Researcher: What part of the target does this binder cover?

Modeller: A mostly helical surface of the reactive intermediate/imine deaminase from a Marinimicrobia bacterium, where a hydrophobic patch is bordered by loops and many acidic side chains. The minibinder has 63 residues in three helices. Every structure and binding change here is a computed prediction, not a measurement.

Researcher: The target sequence is: MKIIKTKKSPKAIGTYSQGIAVEGCVFTSGQIGMDPDTGMLIQDNLKDEIGQIFINLENILIEGGSNLDSIIKLNIYMVDLGDFDILNSVMAELLNVENLPARSTVEVSRLPKDANIEIDAIGKIV

The starting binder is: SQKRKRYSVLFSAIQSRVNKKYGLNIDLPFTEKAFDVFDSLKKKGKHDNENLSKAVLKLAAEQ

Backbone model:
């Protein structure tokens, strides 16, 4: 089991690791659309918020020996499932459509920093 | 291409970051040059927010 740490994604400020590599997979912590350098959150455009989340996820996955194309599971937490079609449209642009991951998407009451969406990923080590 | 679609989403997010950080209103199209710059940074392992933001700022200055 390897603890993943990178300055290229928001650092863990609580009782969690950014990611864990174990049994040939990388498990990321939940990522919100936070810039790791400034601490500012993108909240004014859902597509851009998801884009920043994927920059954060990619940097954790690569540090653990995985990548975005090797994601096998996504867990998605949204404050408003009314945005489901926007989510799917953005995911189709970000993901390898020939090899889509398993996915759970749920509505939640509130996310850290009042984010609109949080995503965690499991990626295969390649 | 799937890589181009992905980079387009990431480019938009980085542009939003730059605008928020510096109080700017940059609205660049995602061109072939922007793709080449992002792809080069990715291949060099420089795909973090700071390096991508510098690339967006340089592209804006070249307009």
């Amino acid at each position: 089991m390897k603890i993943i740490k990178t300055k290229k994604s928001p650092k863990a400020i609580g009782t969690y690791s950014q990611g864990i590599a174990v049994e040939g997979c990388v498990f990321t912590s939940g990522q919100i659309g936070m810039d790791p350098d400034t601490g500012m959150l993108i909240q004014d455009n859902l597509k851009d918020e998801i884009g920043q989340i994927f920059i954060n996820l990619e940097n954790i996955l690569i540090e653990g020996g995985s990548n975005l194309d090797s994601i096998i599971k996504l867990n998605i937490y949204m404050v408003d499932l009314g945005d489901f079609d926007i989510l799917n449209s953005v995911m189709a642009e970000l993901l390898n459509v020939e090899n889509l991951p398993a996915r759970s998407t749920v509505e939640v009451s509130r996310l850290p920093k009042d984010a609109n969406i949080e995503i965690d990923a499991i990626g295969k080590i390649v | 291409s799937q890589k181009r679609k992905r980079y387009s989403v990431l480019f938009s997010a980085i542009q939003s970051r730059v605008n928020k950080k510096y109080g700017l209103n940059i609205d660049l199209p995602f061109t072939e040059k922007a793709f080449d710059v992002f792809d080069s940074l990715k291949k060099k392992g420089k795909h973090d927010n700071e390096n991508l933001s510098k690339a967006v700022l340089k592209l804006a200055a070249e307009q």

How do they meet?

Modeller: Mainly through the binder's first helix. Its Val9, Leu10 and Ala13 cover the area around target Gly51, Ile55 and Leu94, while its Ser12 and Ser16 hydrogen-bond to target Asp48. Each variant is compared with the parent sequence, the best design so far, and a mutation is kept only if it improves on that.

Researcher: What does Ser16Pro do in the first helix?

Modeller: It is predicted to weaken binding. Serine rests against target Asp48 and hydrogen-bonds to it, whereas proline only grazes target Asp48 and Met40. The missing hydroxyl probably matters, and proline may also strain the helix because it lacks a backbone amide hydrogen.

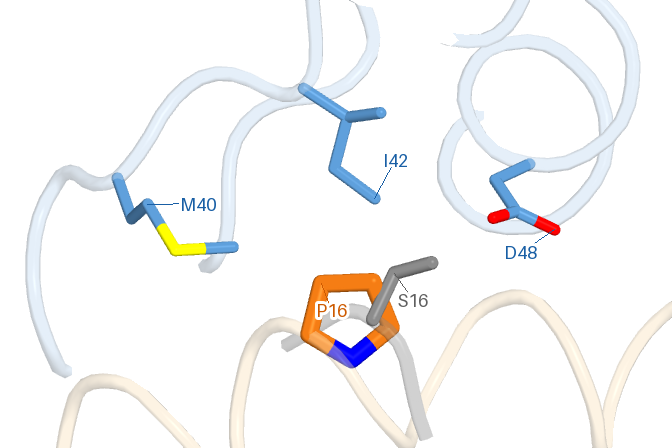
Ser16Pro is shown with the old side chain in gray, the new one in orange, and target Met40, Ile42 and Asp48 in blue. The close-ups each come from a single predicted structure, whose polar contacts are dashed; the text counts only contacts that most of the models share.

Researcher: And Ile14Thr, in the same helix?

Modeller: The modelled interface improves, so Thr14 enters the parent sequence. Isoleucine lies against target Ile55, which the smaller, more polar threonine hardly reaches. Binder Ala13 and Arg17 now meet target Gln52, and Arg17 gives up its salt bridges to target Asp35 and Asp37. The benefit may come from the helix settling differently.

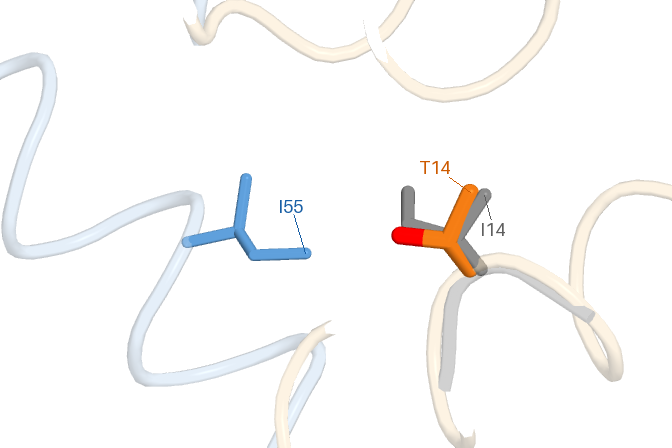
Ile14Thr is shown beside target Ile55.

Researcher: What about its neighbour, with Ala13Phe?

Modeller: This variant is predicted to bind far more weakly, and it has no reliable placement on the target. Alanine fits against target Asp48, Gly51 and Gln52. Glycine lets another helix come very close, so there is probably no room for an aromatic ring.

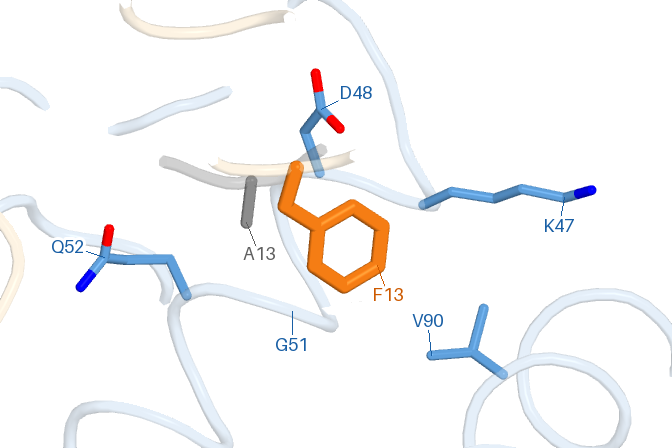
Ala13Phe appears with target Asp48, Gly51 and Gln52.

Researcher: How does Leu10Arg fare, one turn back?

Modeller: The modelled interface deteriorates sharply. Leucine covers target Gly51 and Ile55, but with arginine the binder's position becomes uncertain. A likely reason is the cost of burying a long, charged side chain on a nonpolar patch.

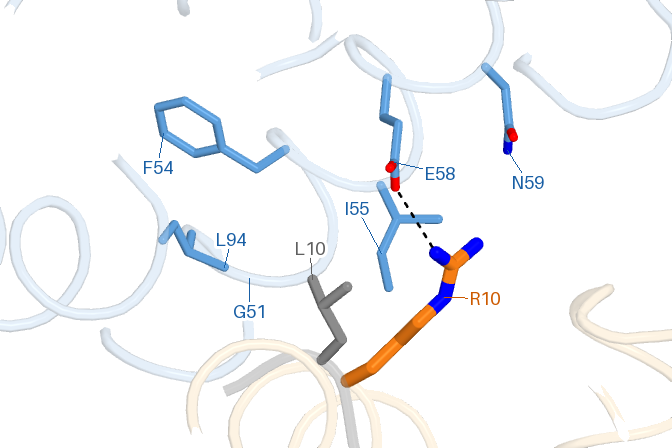
Leu10Arg is drawn near target Gly51, Phe54 and Ile55.

Researcher: And Val9Tyr, next to it?

Modeller: Predicted binding is much weaker. Valine nestles among target Lys47, Glu93 and Leu94, and even charged side chains offer carbon stems for such packing. Tyrosine may be too bulky for the space, though there is no dependable bound arrangement to show its contacts.

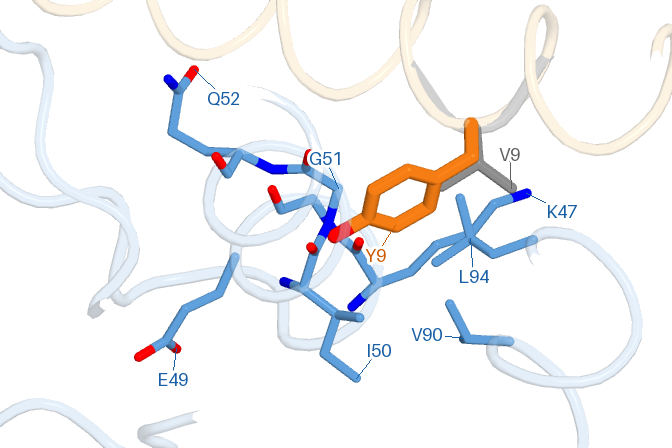
Val9Tyr is laid onto the earlier design's pose, near target Lys47, Val90 and Leu94.

Researcher: What happens with Leu10Ile?

Modeller: Predicted binding is essentially unchanged, and Leu10 stays. Isoleucine keeps the contact with target Ile55 but not Gly51, and binder Ala13 loses touch with target Gln52. Set beside arginine, this suggests that nonpolar character and moderate size matter more than exact shape.

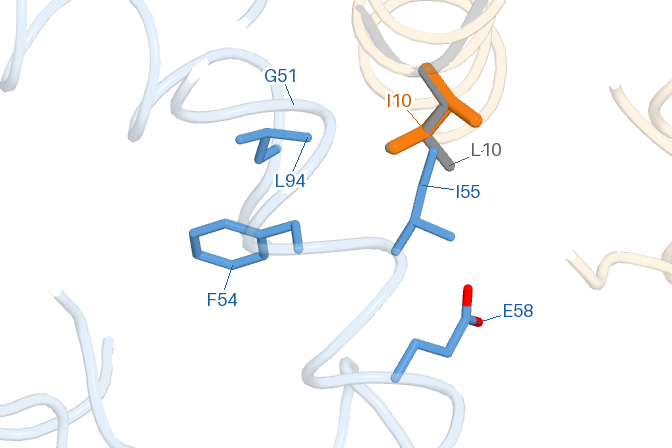
Leu10Ile is shown with target Gly51, Ile55 and Leu94.

Researcher: How about Ser16Thr?

Modeller: The modelled interface holds about level, so the parent sequence keeps serine. Threonine preserves the hydrogen bond and packing with target Asp48 and also reaches target Ile42, without evident gain. Together with the proline variant, this points to the hydroxyl as the useful feature.

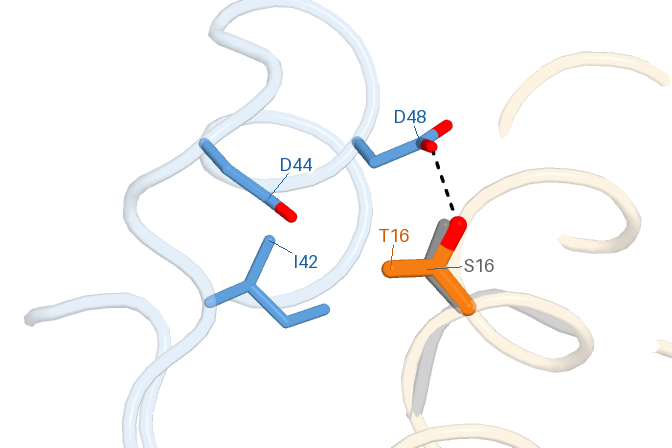
Ser16Thr appears beside target Ile42, Asp44 and Asp48.

Researcher: In the binder's third helix, what does Asn49Gln do?

Modeller: It is predicted to weaken binding. Asparagine touches target Pro36 and hydrogen-bonds to target Gln52 and the backbone of target Lys8. The longer glutamine retains all of this, adding contact with target Ile55 and a hydrogen bond to target Asn56. The contacts do not explain the decline.

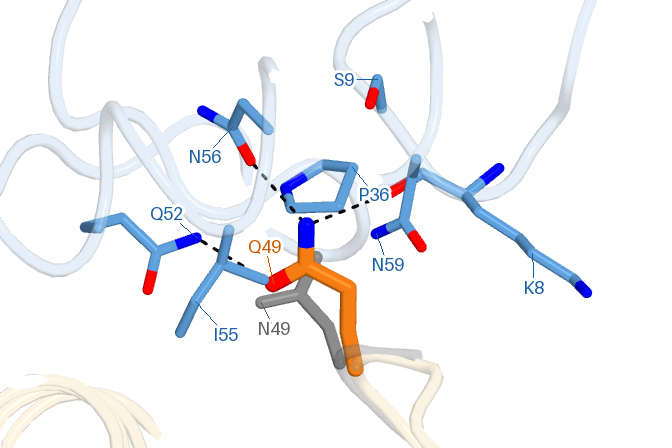
Asn49Gln is drawn among target Lys8, Pro36, Gln52, Ile55 and Asn56.

Researcher: And Lys20Glu, late in the first helix?

Modeller: The modelled interface deteriorates. Lysine lies along target Met40 and Leu41, while glutamate reaches only Met40. The hydrogen bond from binder Ser16 to target Asp48 also goes, as does a salt bridge from binder Lys21 to target Asp37. Shorter reach may be responsible, perhaps compounded by the acidic surroundings.

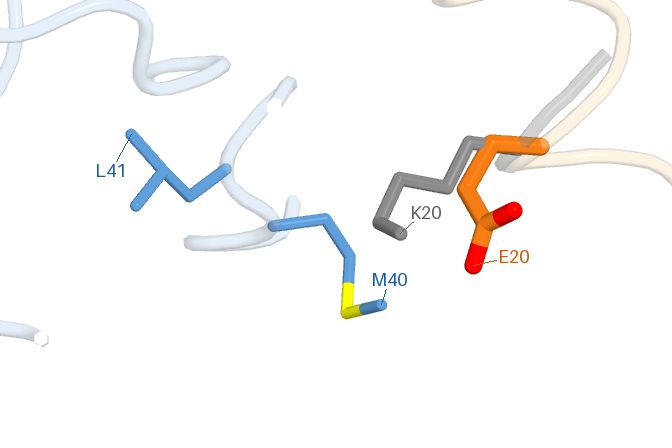
Lys20Glu is shown next to target Met40 and Leu41.

Researcher: What comes of Leu52Ile in the third helix?

Modeller: That variant is predicted to bind more weakly. Leucine leans on target Ile55, but isoleucine makes no lasting contact with the target. The two are isomers, so moving the branch toward the backbone seems to put the side chain out of reach.

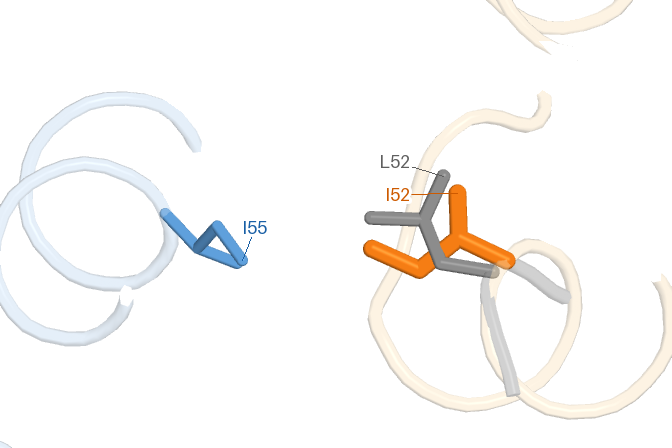
Leu52Ile appears with target Ile55.

Researcher: Back in the first helix, what about Ala13Leu?

Modeller: Predicted binding weakens greatly. Alanine's close fit against target Asp48, Gly51 and Gln52 gives way to a complex with no trustworthy arrangement. Leucine and phenylalanine behave alike here, which suggests that bulk is the difficulty, whether aromatic or not.

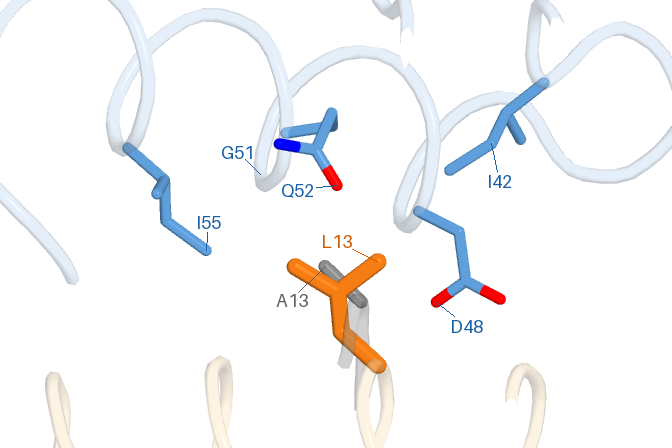
Ala13Leu is drawn with target Asp48, Gly51, Gln52 and Ile55.

Researcher: How does Arg17Lys do, a turn further along?

Modeller: The modelled interface deteriorates severely. Like arginine, lysine touches target Asp35 and Gln52 and hydrogen-bonds to the latter, and it adds a salt bridge to Asp35 and contact with target Ile42. However, binder Ala13 parts from target Gln52, binder Lys20 parts from target Leu41, and binder Ser16 loses its hydrogen bond. Those losses may contribute, but hardly explain so large a drop.

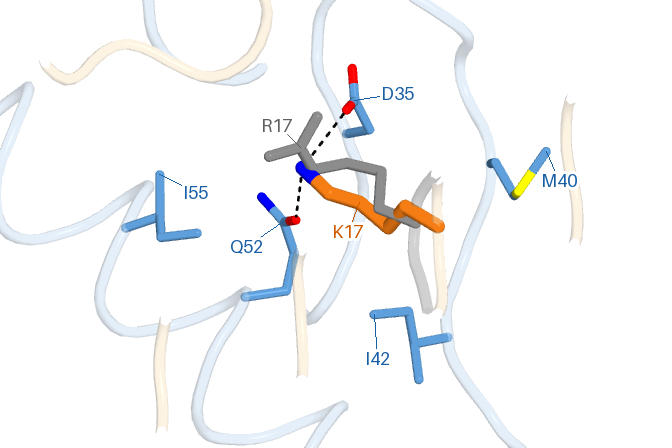
Arg17Lys is shown among target Asp35, Ile42 and Gln52.

Researcher: And Asp48Gln, in the loop before the binder's third helix?

Modeller: Weaker binding is predicted. Both side chains rest against target Lys8, so the contacts offer no clear cause. Removing a negative charge near that lysine could cost some electrostatic attraction.

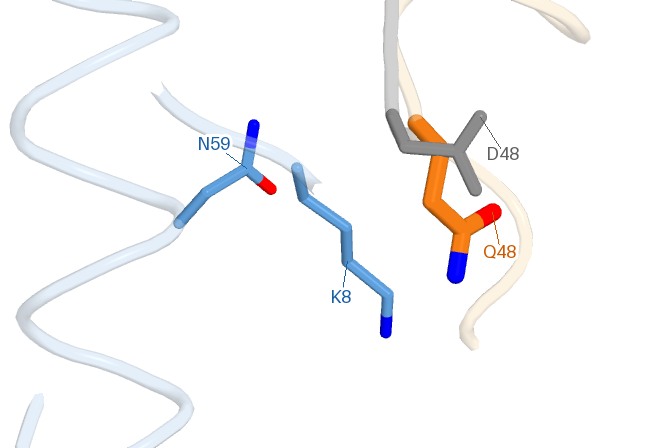
Binder Asp48Gln appears near target Lys8 and Asn59.

Researcher: What does Arg17Ala do?

Modeller: It is predicted to strengthen binding, and Ala17 joins Thr14 in the parent sequence. Arginine's packing and its hydrogen bond to target Gln52 disappear, as alanine only brushes target Asp35, Ile42 and Gln52. Some other contacts go too, but binder Gly45 and His47 gain backbone hydrogen bonds to target Lys8 and Asn59 respectively, and binder Asn49 reaches target Asp35. A small, helix-favoring residue may let that loop settle better than arginine or lysine does.

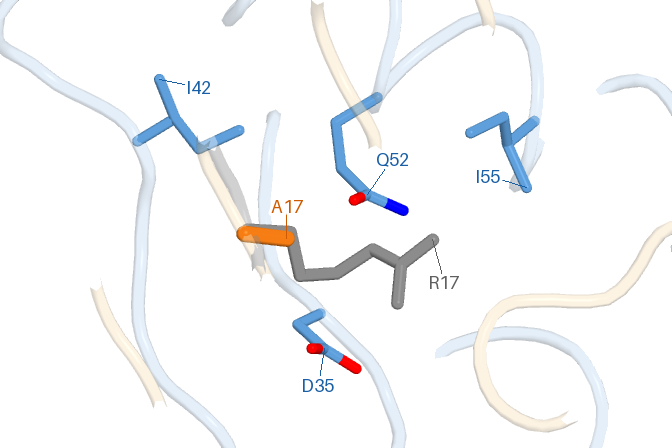
Arg17Ala is drawn beside target Asp35, Ile42 and Gln52.

Researcher: What does Val9Tyr do in this new parent sequence?

Modeller: Again it is predicted to bind far more weakly. Valine still sits among target Lys47, Glu93 and Leu94, and tyrosine still leaves the binder without a convincing placement. Shrinking binder position 17 apparently does nothing to relieve the presumed crowding here.

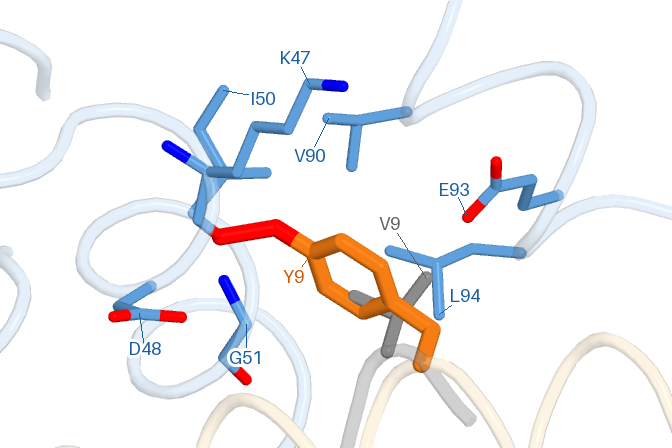
Val9Tyr is shown with target Lys47, Val90, Glu93 and Leu94.

Researcher: How about Lys20Phe?

Modeller: This mutation is predicted to weaken binding. The ring keeps lysine's contact with target Met40 but misses target Leu41, and binder Ser16 loses its hydrogen bond to target Asp48. Glutamate shows these same losses, so charge repulsion alone cannot account for both. Lysine's flexible length and positive charge may each help.

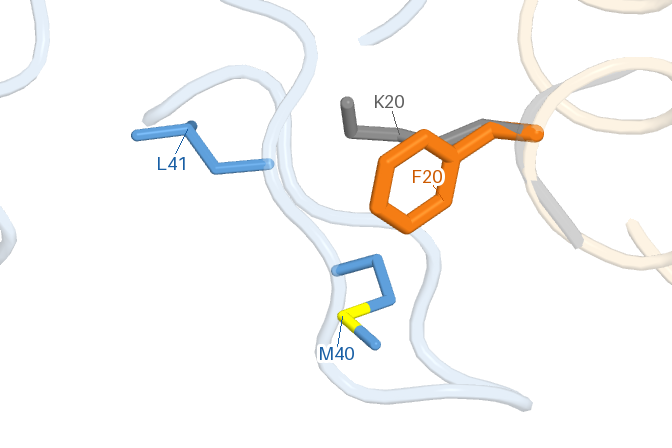
Lys20Phe appears alongside target Met40 and Leu41.

Researcher: And Val9Ala?

Modeller: The modelled interface deteriorates. Alanine retains target Leu94 but loses valine's contacts with target Lys47 and Glu93, while binder Leu10 trades target Gly51 for Leu94. A lone methyl group probably leaves the space underfilled.

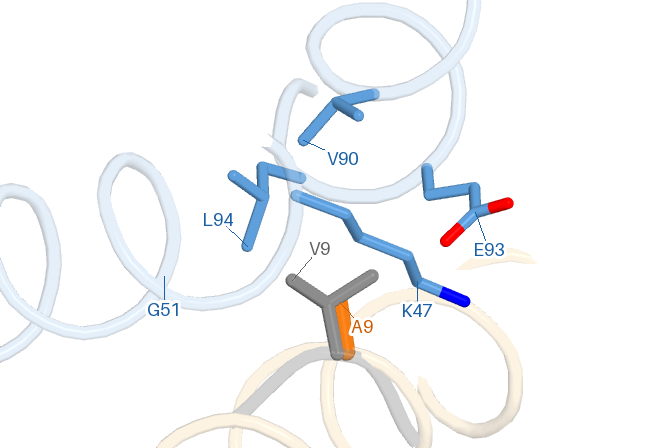
Val9Ala is drawn near target Lys47, Glu93 and Leu94.

Researcher: What about Val9Met?

Modeller: It is predicted to bind more weakly. Methionine keeps all of valine's partners and adds target Val90, but binder Leu10 comes away from target Gly51. The longer side chain may nudge the helix outward. With alanine and tyrosine also disfavored, the site seems suited to valine's size.

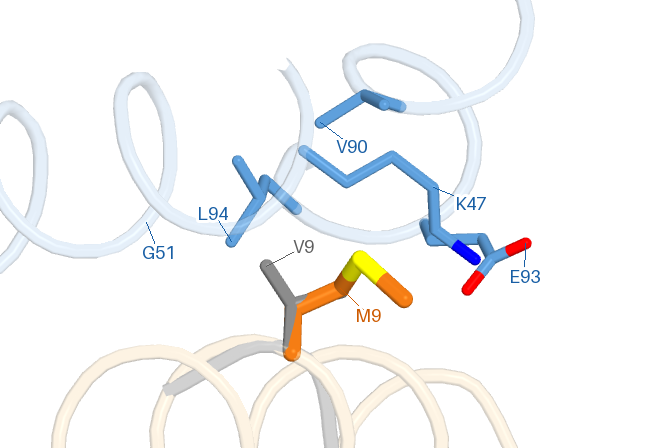
Val9Met is shown among target Lys47, Gly51, Val90, Glu93 and Leu94.

Researcher: Which design is best overall?

Modeller: The one carrying Ile14Thr and Arg17Ala. It is predicted to bind much more tightly than the starting binder, and its interface is modelled with confidence. Its sequence is: SQKRKRYSVLFSATQSAVNKKYGLNIDLPFTEKAFDVFDSLKKKGKHDNENLSKAVLKLAAEQ

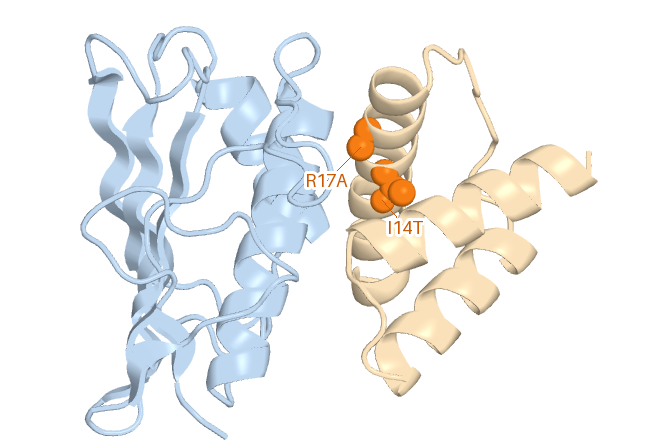
The whole final complex shows the target in pale blue and the binder in pale orange, with binder Thr14 and Ala17 as orange spheres.

Researcher: So what does this target want from a binder?

Modeller: The predictions favor a helix lying close over target Gly51 and Ile55. On the binder, that means compact valine at position 9, leucine or isoleucine at 10, and tiny alanine at 13. Nearby, threonine at 14 and alanine at 17 are preferred to the larger starting residues. A hydroxyl at 16 suits target Asp48, and lysine at 20 spans target Met40 and Leu41.

Beyond that helix, the predictions favor keeping binder Asp48 near target Lys8, binder Asn49 by target Gln52, and binder Leu52 on target Ile55. Binder Gln2 and Arg6 hydrogen-bond to the backbone around target Glu93, and binder Lys42 pairs with target Glu58, though no variant tests them.

The changes to avoid in the binder are bulk at 9 or 13, shrinkage at 9, arginine at 10, proline at 16, lysine at 17, and an acid or aromatic ring at 20. Added contacts alone are a poor guide on this surface, where the predictions appear to reward side chains that let their neighbours fit.